The target is a Stage 0 sporulation protein A homolog, with the sequence: MGELKFVVVDDAVFMRTLIKRMIEENINYHVVGEGANGREAIEQAKRNQPDIMTLDITMPEMDGIMAIKEILEVSPATKIIMVSAMGQQAMVIDAIKMGAKDFIVKPFDKTRVQQAIENVINL

The starting binder is a nanobody (VHH), with the sequence: QLQLVESGGGLVQAGGSLRLSCTASGSTDDMGWFRQGPGKEREFVAYILVGSGYTNYADSVKGRFTISRDNAKNTLYLQMNSLKSEDTAVYYCAVYRIPESKHYEVWGKGTRVTVSS

Predicted starting complex, target first:
Amino acid sequence: MGELKFVVVDDAVFMRTLIKRMIEENINYHVVGEGANGREAIEQAKRNQPDIMTLDITMPEMDGIMAIKEILEVSPATKIIMVSAMGQQAMVIDAIKMGAKDFIVKPFDKTRVQQAIENVINL
Amino acid sequence: QLQLVESGGGLVQAGGSLRLSCTASGSTDDMGWFRQGPGKEREFVAYILVGSGYTNYADSVKGRFTISRDNAKNTLYLQMNSLKSEDTAVYYCAVYRIPESKHYEVWGKGTRVTVSS
Repeated sequence: MGELKFVVVDDAVFMRTLIKRMIEENINYHVVGEGANGREAIEQAKRNQPDIMTLDITMPEMDGIMAIKEILEVSPATKIIMVSAMGQQAMVIDAIKMGAKDFIVKPFDKTRVQQAIENVINL
Repeated sequence: QLQLVESGGGLVQAGGSLRLSCTASGSTDDMGWFRQGPGKEREFVAYILVGSGYTNYADSVKGRFTISRDNAKNTLYLQMNSLKSEDTAVYYCAVYRIPESKHYEVWGKGTRVTVSS
């Protein structure tokens, strides 16, 4: 019983692909949706009710922090893992206060992604 | 402004091989190949992480394609063996850059590969 549903949100196609492939190296993890901005993150949360969402902080139109409250309103069981760049510590703190459960800092590898998933899986 | 130039595409018979190159005009972070076949959406082919050198491949190309990078030349390669008609596509090089506190991706113009049966 370890199958989990993920949504990956980042405005960069290449980065979404990297994160998706790193997540899906575990055969029990399934990326069921993708988004390119905060509005799409909310729509994907509503549609897919994922167990975990990876959510980039800086995106055009609506950034990830602005979306956190509404994501959790439409999908209360979703665990949000923020994806940030170096130097965004204040934004990460704000995201955690808004309800995100963990974060990963770019650049990262699959070990960091898997660790963040493990940190939030049992919350 | 970072630029990517692909080369090495062409016409090849099924079962044949091609080697694609992608030269970046400057330093890059993680790099990858995508492709777009006729009437299809762009799909992932392979990536390589700059730090660890870890590689990952789409299932459809595993065992036949090899991604590699020459860091000294800022050049990404895709060795394509045992080509199939399904591999016919425009192949795009992509990089993801993390300069300071901004992130962006850059795409090449693509190089066409046609596999005849």

The site on the target has a helical part and a loop part. The helical surface presents the nonpolar V13, F14, M15, L18 and M22 alongside the polar T17, R21 and E25. The loops contribute A12, the pair A85 and M86, and the stretch from K106 to D109. Residues are numbered sequentially along each chain, so the nanobody's numbers follow no antibody scheme.

In the starting complex, binder residues D30, F34, Y47 and Y96 gather around target F14, while binder E105 hydrogen-bonds to the backbone of target V13 and F14. Binder F44, N56 and Y57 meet target R21, and binder Y96, I98 and H103 meet target K106. All structures and binding outcomes described here are predicted, and none has been measured. Each step alters the best design so far, called the reference, and is judged against it.

Step 1 makes the change M31G, and predicted affinity is higher. The binder's methionine only grazes target F14, and the glycine does no more. The new contact appears elsewhere, where binder A94 comes to rest against F14. Removing the side chain may let the binder settle a little differently around that ring, though the contacts of position 31 itself do not explain the gain. The variant becomes the reference.

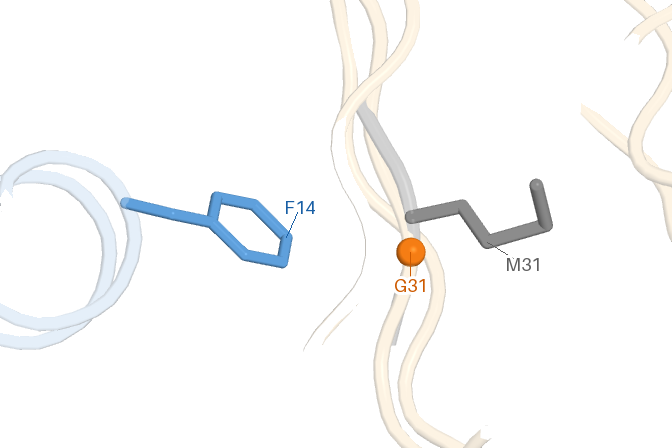
M31G is shown beside target F14, with the old side chain in gray, the new one in orange and the target in blue. Throughout, dashed lines are the polar contacts of just the one model drawn; the text goes by what most predictions agree on, which may be fewer bonds.

Step 2 tries G31E, which leaves predicted binding about the same. Glutamate, like glycine and methionine, makes only marginal contact with target F14. Since a long, charged side chain does about as well as none, small size alone is unlikely to account for the previous result. The reference keeps G31.

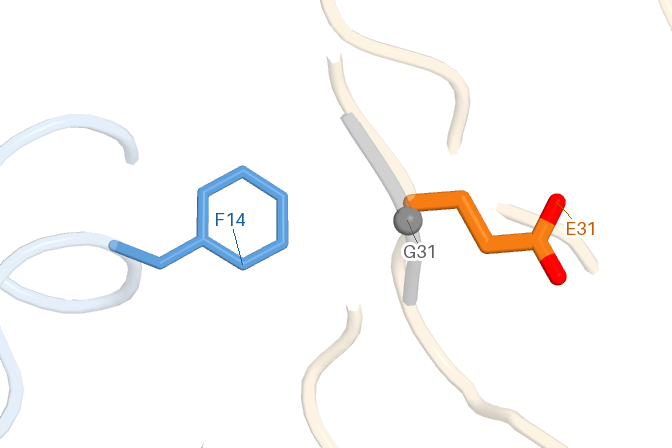
G31E is shown beside target F14.

Step 3 combines D30P/N56Y/E100G/E105I and is predicted to bind far worse. In the reference, binder D30 lies against target F14 and L18, binder N56 hydrogen-bonds to target R21, and binder E105 bonds to the backbone of target V13 and F14. Binder E100 merely brushes the target loop from A85 to G87. The variant cannot be placed reliably on the target, so its contacts are unknown. Isoleucine has no side-chain hydrogen-bond acceptor and proline restricts the backbone, but the loss cannot be assigned to any one change. None is kept.

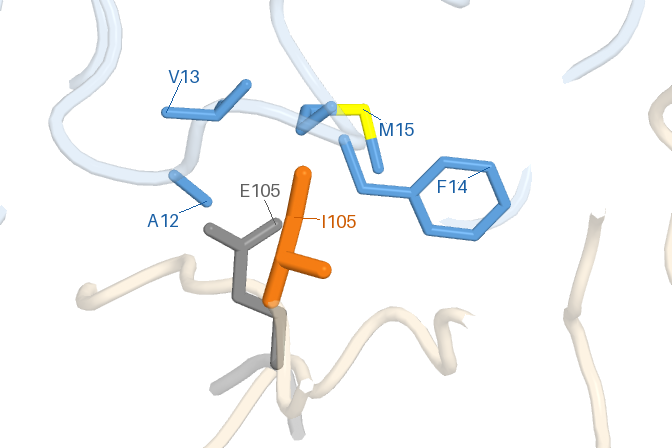
E105I is shown with target A12, V13, F14 and M15, with the variant laid onto the reference pose.

With D30E alone, in step 4, predicted affinity is much lower. Glutamate keeps the charge of aspartate and touches the same target residues, F14 and L18, so the contacts offer no clear explanation. One possibility is that the extra methylene pushes the carboxylate into a less comfortable place beside these nonpolar side chains. A chemically conservative change can evidently be costly in the model, and D30 stays.

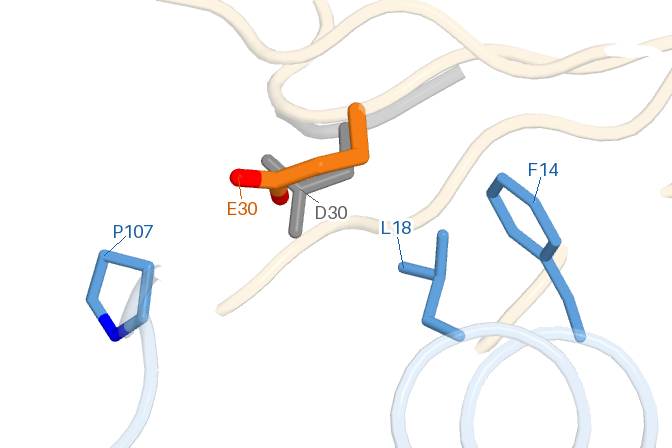
D30E is shown with target F14, L18 and P107.

Step 5, D30N/Y96F/E100I/H103R, is far inferior by the score. In the reference, binder Y96 and H103 both hydrogen-bond to target K106. Phenylalanine lacks the tyrosine hydroxyl, and arginine would bring a positive charge close to the lysine, so poorer pairing with K106 is a plausible cause. However, the same variant neutralizes binder D30 beside target F14 and L18 and replaces the peripheral E100. It yields no dependable binding geometry from which to separate these effects, and the reference stands.

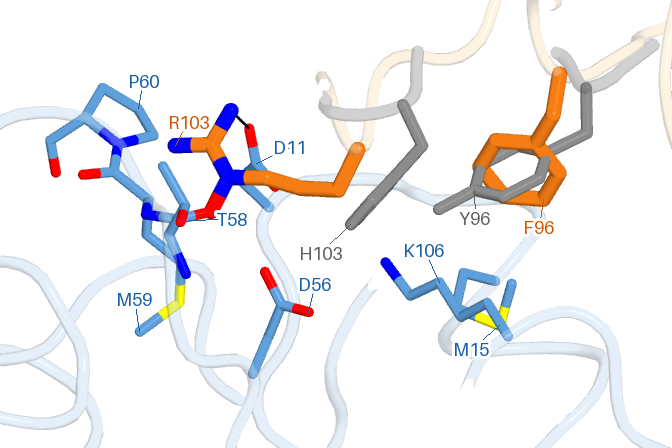
H103R and Y96F are shown with target D11, M15, D56, T58, M59, P60 and K106.

Step 6 introduces S101W, a change expected to hurt. The binder's serine sits at the rim of the interface, just within reach of target M86 and Q88. With tryptophan there, a backbone hydrogen bond to Q88 forms, but the large ring gains no packing of its own. The cost of accommodating it may outweigh the added bond. S101 is retained.

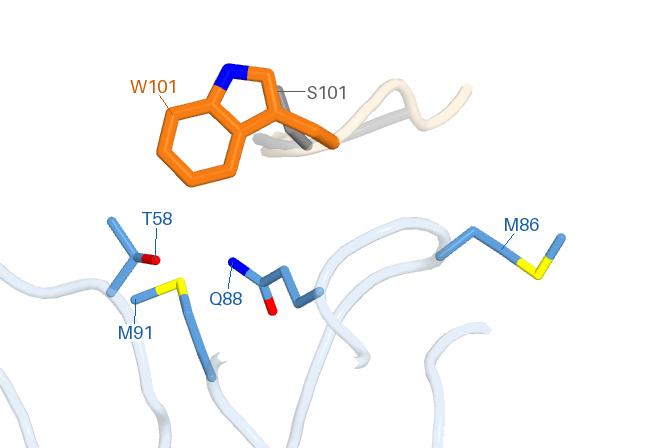
S101W is shown with target T58, M86, Q88 and M91.

In step 7, Y96R gives a much lower predicted affinity. The binder's tyrosine does two jobs, fitting against target A12, F14, M15 and K106 while also hydrogen-bonding to K106. With arginine, no trustworthy bound arrangement emerges. A cation is probably a poor match for a largely nonpolar patch bordered by a lysine. The reference keeps Y96.

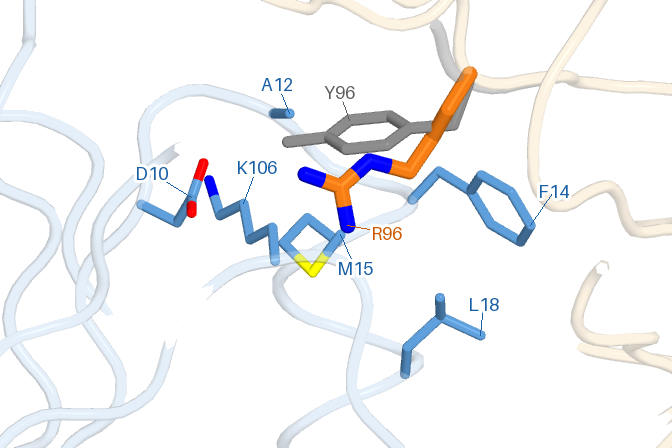
Y96R is shown with target D10, A12, F14, M15, L18 and K106, with the variant laid onto the reference pose.

Step 8 brings together G31M/Y54S/K102R/H103D, and the variant is predicted to bind better. Binder D103 stays against target K106 and replaces the histidine's hydrogen bond with a salt bridge. Binder R102 reaches target T58, whereas the lysine only skimmed target A85. Binder S54 gives up the tyrosine's hydrogen bond to target E25 and its contact with target K110, and the restored M31 remains at the edge of target F14.

Elsewhere, binder L49 gains contact with target L18 and binder V50 with target P107, while binder E105 loses its packing against target F14. Pairing a carboxylate with the target lysine is an attractive explanation for the gain, but no variant tests it alone. All four changes pass into the new reference.

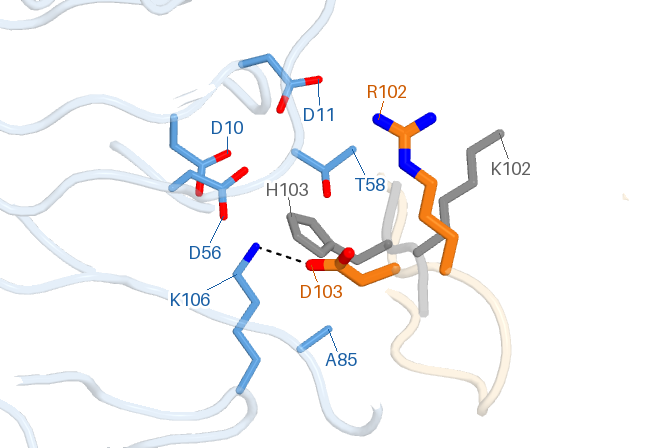
H103D and K102R are shown with target D10, D11, D56, T58, A85 and K106.

G32Q, the change in step 9, is expected to hurt badly. Binder G32 lies close to target F14 with hardly any contact, and the glutamine variant has no well-defined position on the target. A long polar side chain may crowd the space where neighboring binder residues receive the phenyl ring. The change is dropped.

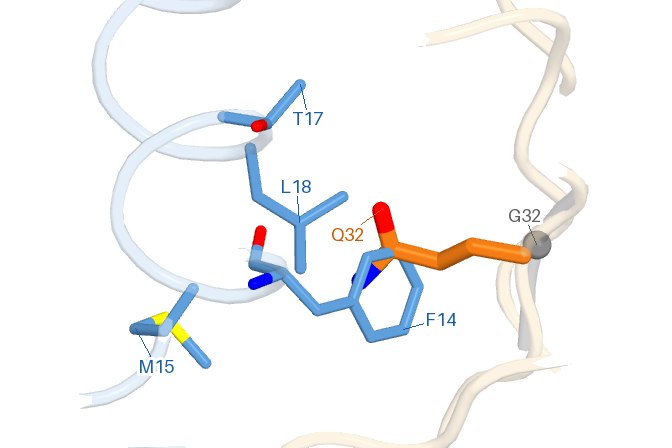
G32Q is shown with target F14, M15, T17 and L18, with the variant laid onto the reference pose.

Step 10 makes I98Y, which is superior by the score. The binder's isoleucine rests on target K106 and P107, and tyrosine keeps both contacts while extending to target M15. Its ring thus spans the loop and helical parts of the site, and the benefit may come from the way a flat aromatic face suits proline and methionine. Binder V50 loses contact with target P107, and binder Y96 no longer packs against target K106, although their hydrogen bond remains. This variant becomes the reference.

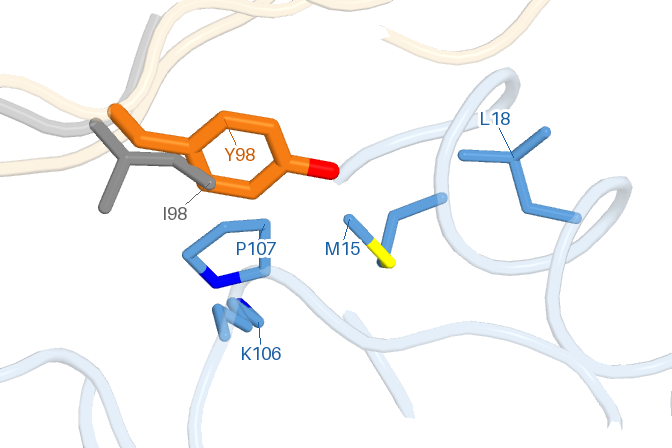
I98Y is shown with target M15, L18, K106 and P107.

For G32I, in step 11, predicted affinity is lower. Isoleucine makes contacts with target F14 and T17 that glycine cannot, but its neighbors lose theirs: binder F34 and Y47 come away from target F14, and binder D30 from target L18. The added bulk seems to displace better packing than it supplies. Together with the glutamine result, this suggests that G32 serves by leaving room, and it is retained.

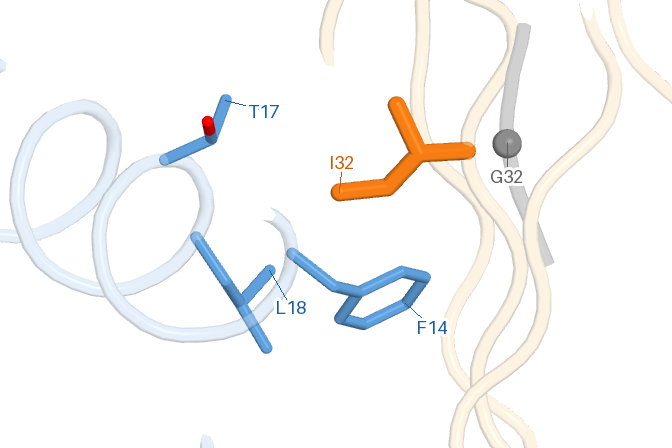
G32I is shown with target F14, T17 and L18.

Step 12 applies D30S/Y96G/Y98G/E105D and is predicted to bind far worse. The glycines remove the binder rings that together cover target A12, F14, M15, K106 and P107. Aspartate shortens the side chain that reaches the backbone of target V13 and F14, and serine trims the one beside target F14 and L18. The complex is too uncertain to read new contacts from. Lost packing surface probably contributes, though the share of each change is unknown, and the reference is unchanged.

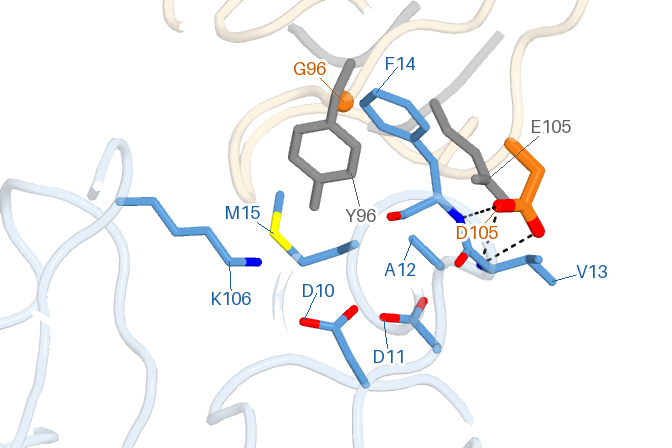
E105D and Y96G are shown with target D10, D11, A12, V13, F14, M15 and K106.

The single change Y98L, in step 13, is far inferior by the score. Leucine keeps no consistent contact with the target, where tyrosine touches M15, K106 and P107. Binder D103 also loses its packing on target K106, and binder Y96 on target A12. Renewed contacts of binder Y96 with target K106 and binder E105 with target V13 do not make up the difference. Because the earlier isoleucine does reach the target loop, shape appears to matter here beyond nonpolar character. Y98 stays.

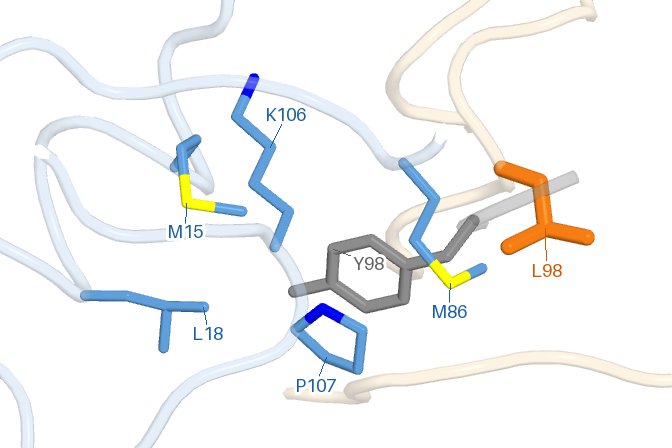
Y98L is shown with target M15, L18, M86, K106 and P107.

Step 14 tests N56Y/V95A/Y96G/Y98L, and predicted affinity is much lower. In the reference, the compact amide of binder N56 hydrogen-bonds to both target R21 and E25, an arrangement that tyrosine might struggle to reproduce. Binder V95 has only glancing contact with target F14. The variant, which cannot be positioned with confidence, also lacks the rings at binder positions 96 and 98. Since Y98L is very costly by itself, the result says little about N56Y or V95A. The set is discarded.

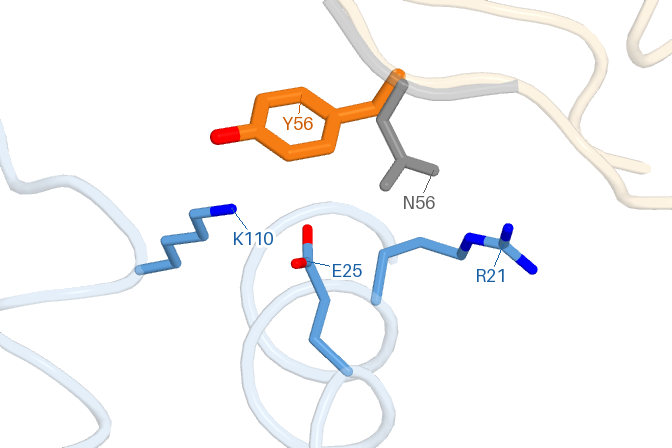
N56Y is shown with target R21, E25 and K110, with the variant laid onto the reference pose.

In step 15, V95A/Y96L/Y98L/E105L is expected to hurt severely. Leucine side chains cannot make the hydrogen bonds from binder Y96 to target K106 or from binder E105 to the target backbone, and no reliable complex is obtained. Aliphatic bulk seems a poor substitute for this mixture of rings and polar groups, although Y98L again obscures the effect of the other changes. None is carried forward.

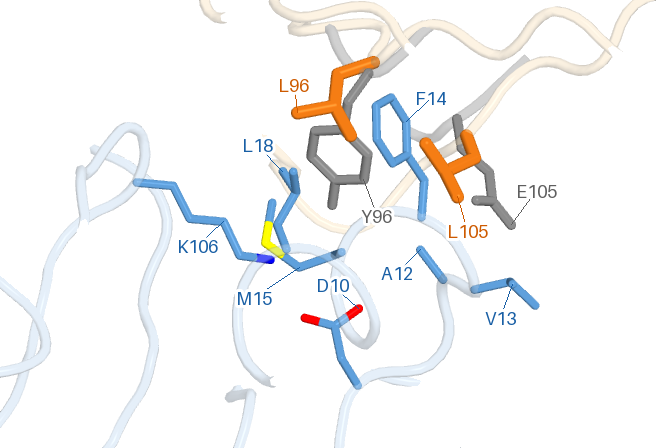
Y96L and E105L are shown with target D10, A12, V13, F14, M15, L18 and K106, with the variant laid onto the reference pose.

Step 16 makes Y96K, and the variant is predicted to bind worse. The lysine still lies against target F14 and M15, presumably through its methylene chain, but loses the tyrosine's contact with target A12 and its hydrogen bond to target K106. A new bond between the backbones of binder S101 and target M86 does not offset this. The penalty is milder than that of arginine on an earlier reference, yet neither cation can accept a hydrogen bond from K106 as tyrosine can. Y96 is kept.

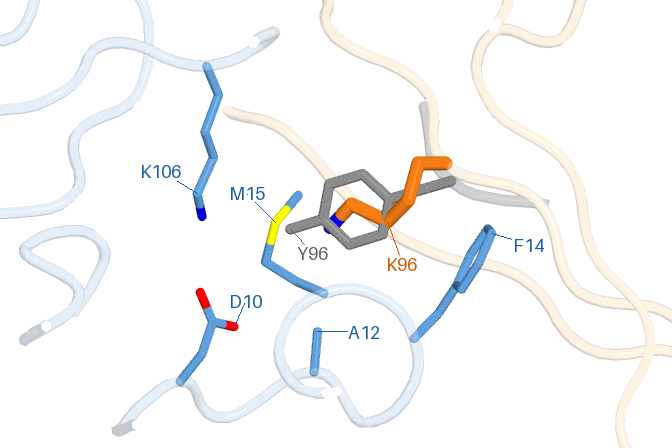
Y96K is shown with target D10, A12, F14, M15 and K106.

The best design overall is the reference established in step 10, which is predicted to bind far better than the start and has a confidently modelled interface. It differs from the start by Y54S/I98Y/K102R/H103D, position 31 having returned to methionine.

Its sequence is: QLQLVESGGGLVQAGGSLRLSCTASGSTDDMGWFRQGPGKEREFVAYILVGSGSTNYADSVKGRFTISRDNAKNTLYLQMNSLKSEDTAVYYCAVYRYPESRDYEVWGKGTRVTVSS

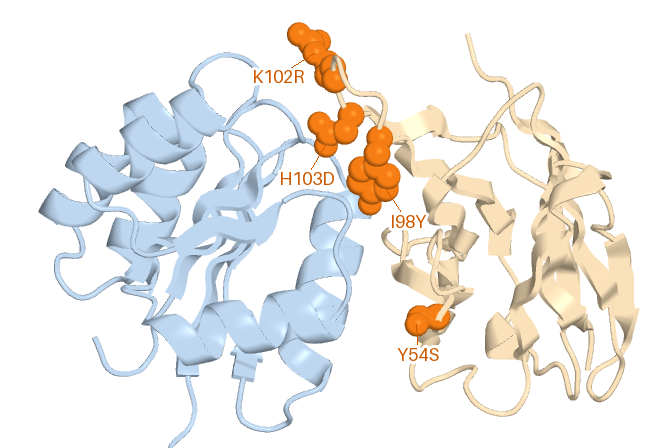
The whole final complex is shown with the target in pale blue, the binder in pale orange and the side chains that differ from the start as orange spheres.

The predictions favor a binder that encloses target F14 without crowding it. Binder F34, Y47 and Y96 supply aromatic walls, with D30 and A94 alongside. Position 30 prefers aspartate to the longer glutamate, and position 32 does best as glycine, while position 31 tolerates quite different residues. Toward target M15, K106 and P107, the favored arrangement is tyrosine at both binder positions 96 and 98, the first hydrogen-bonding to the lysine and the second bridging helix and loop. Binder D103 adds a salt bridge to the same lysine, though its benefit is seen only within a group of changes.

Polar contacts complete the modelled interface, with binder E105 bonding to the backbone of target V13 and F14, and binder N56 to target R21 and E25. Neither position is varied alone, so the case for keeping them rests mainly on those contacts. The predictions argue against added bulk at binder position 32, tryptophan at 101, a positive charge at 96 and leucine at 98. They also caution against accepting a new contact without checking which established ones it displaces.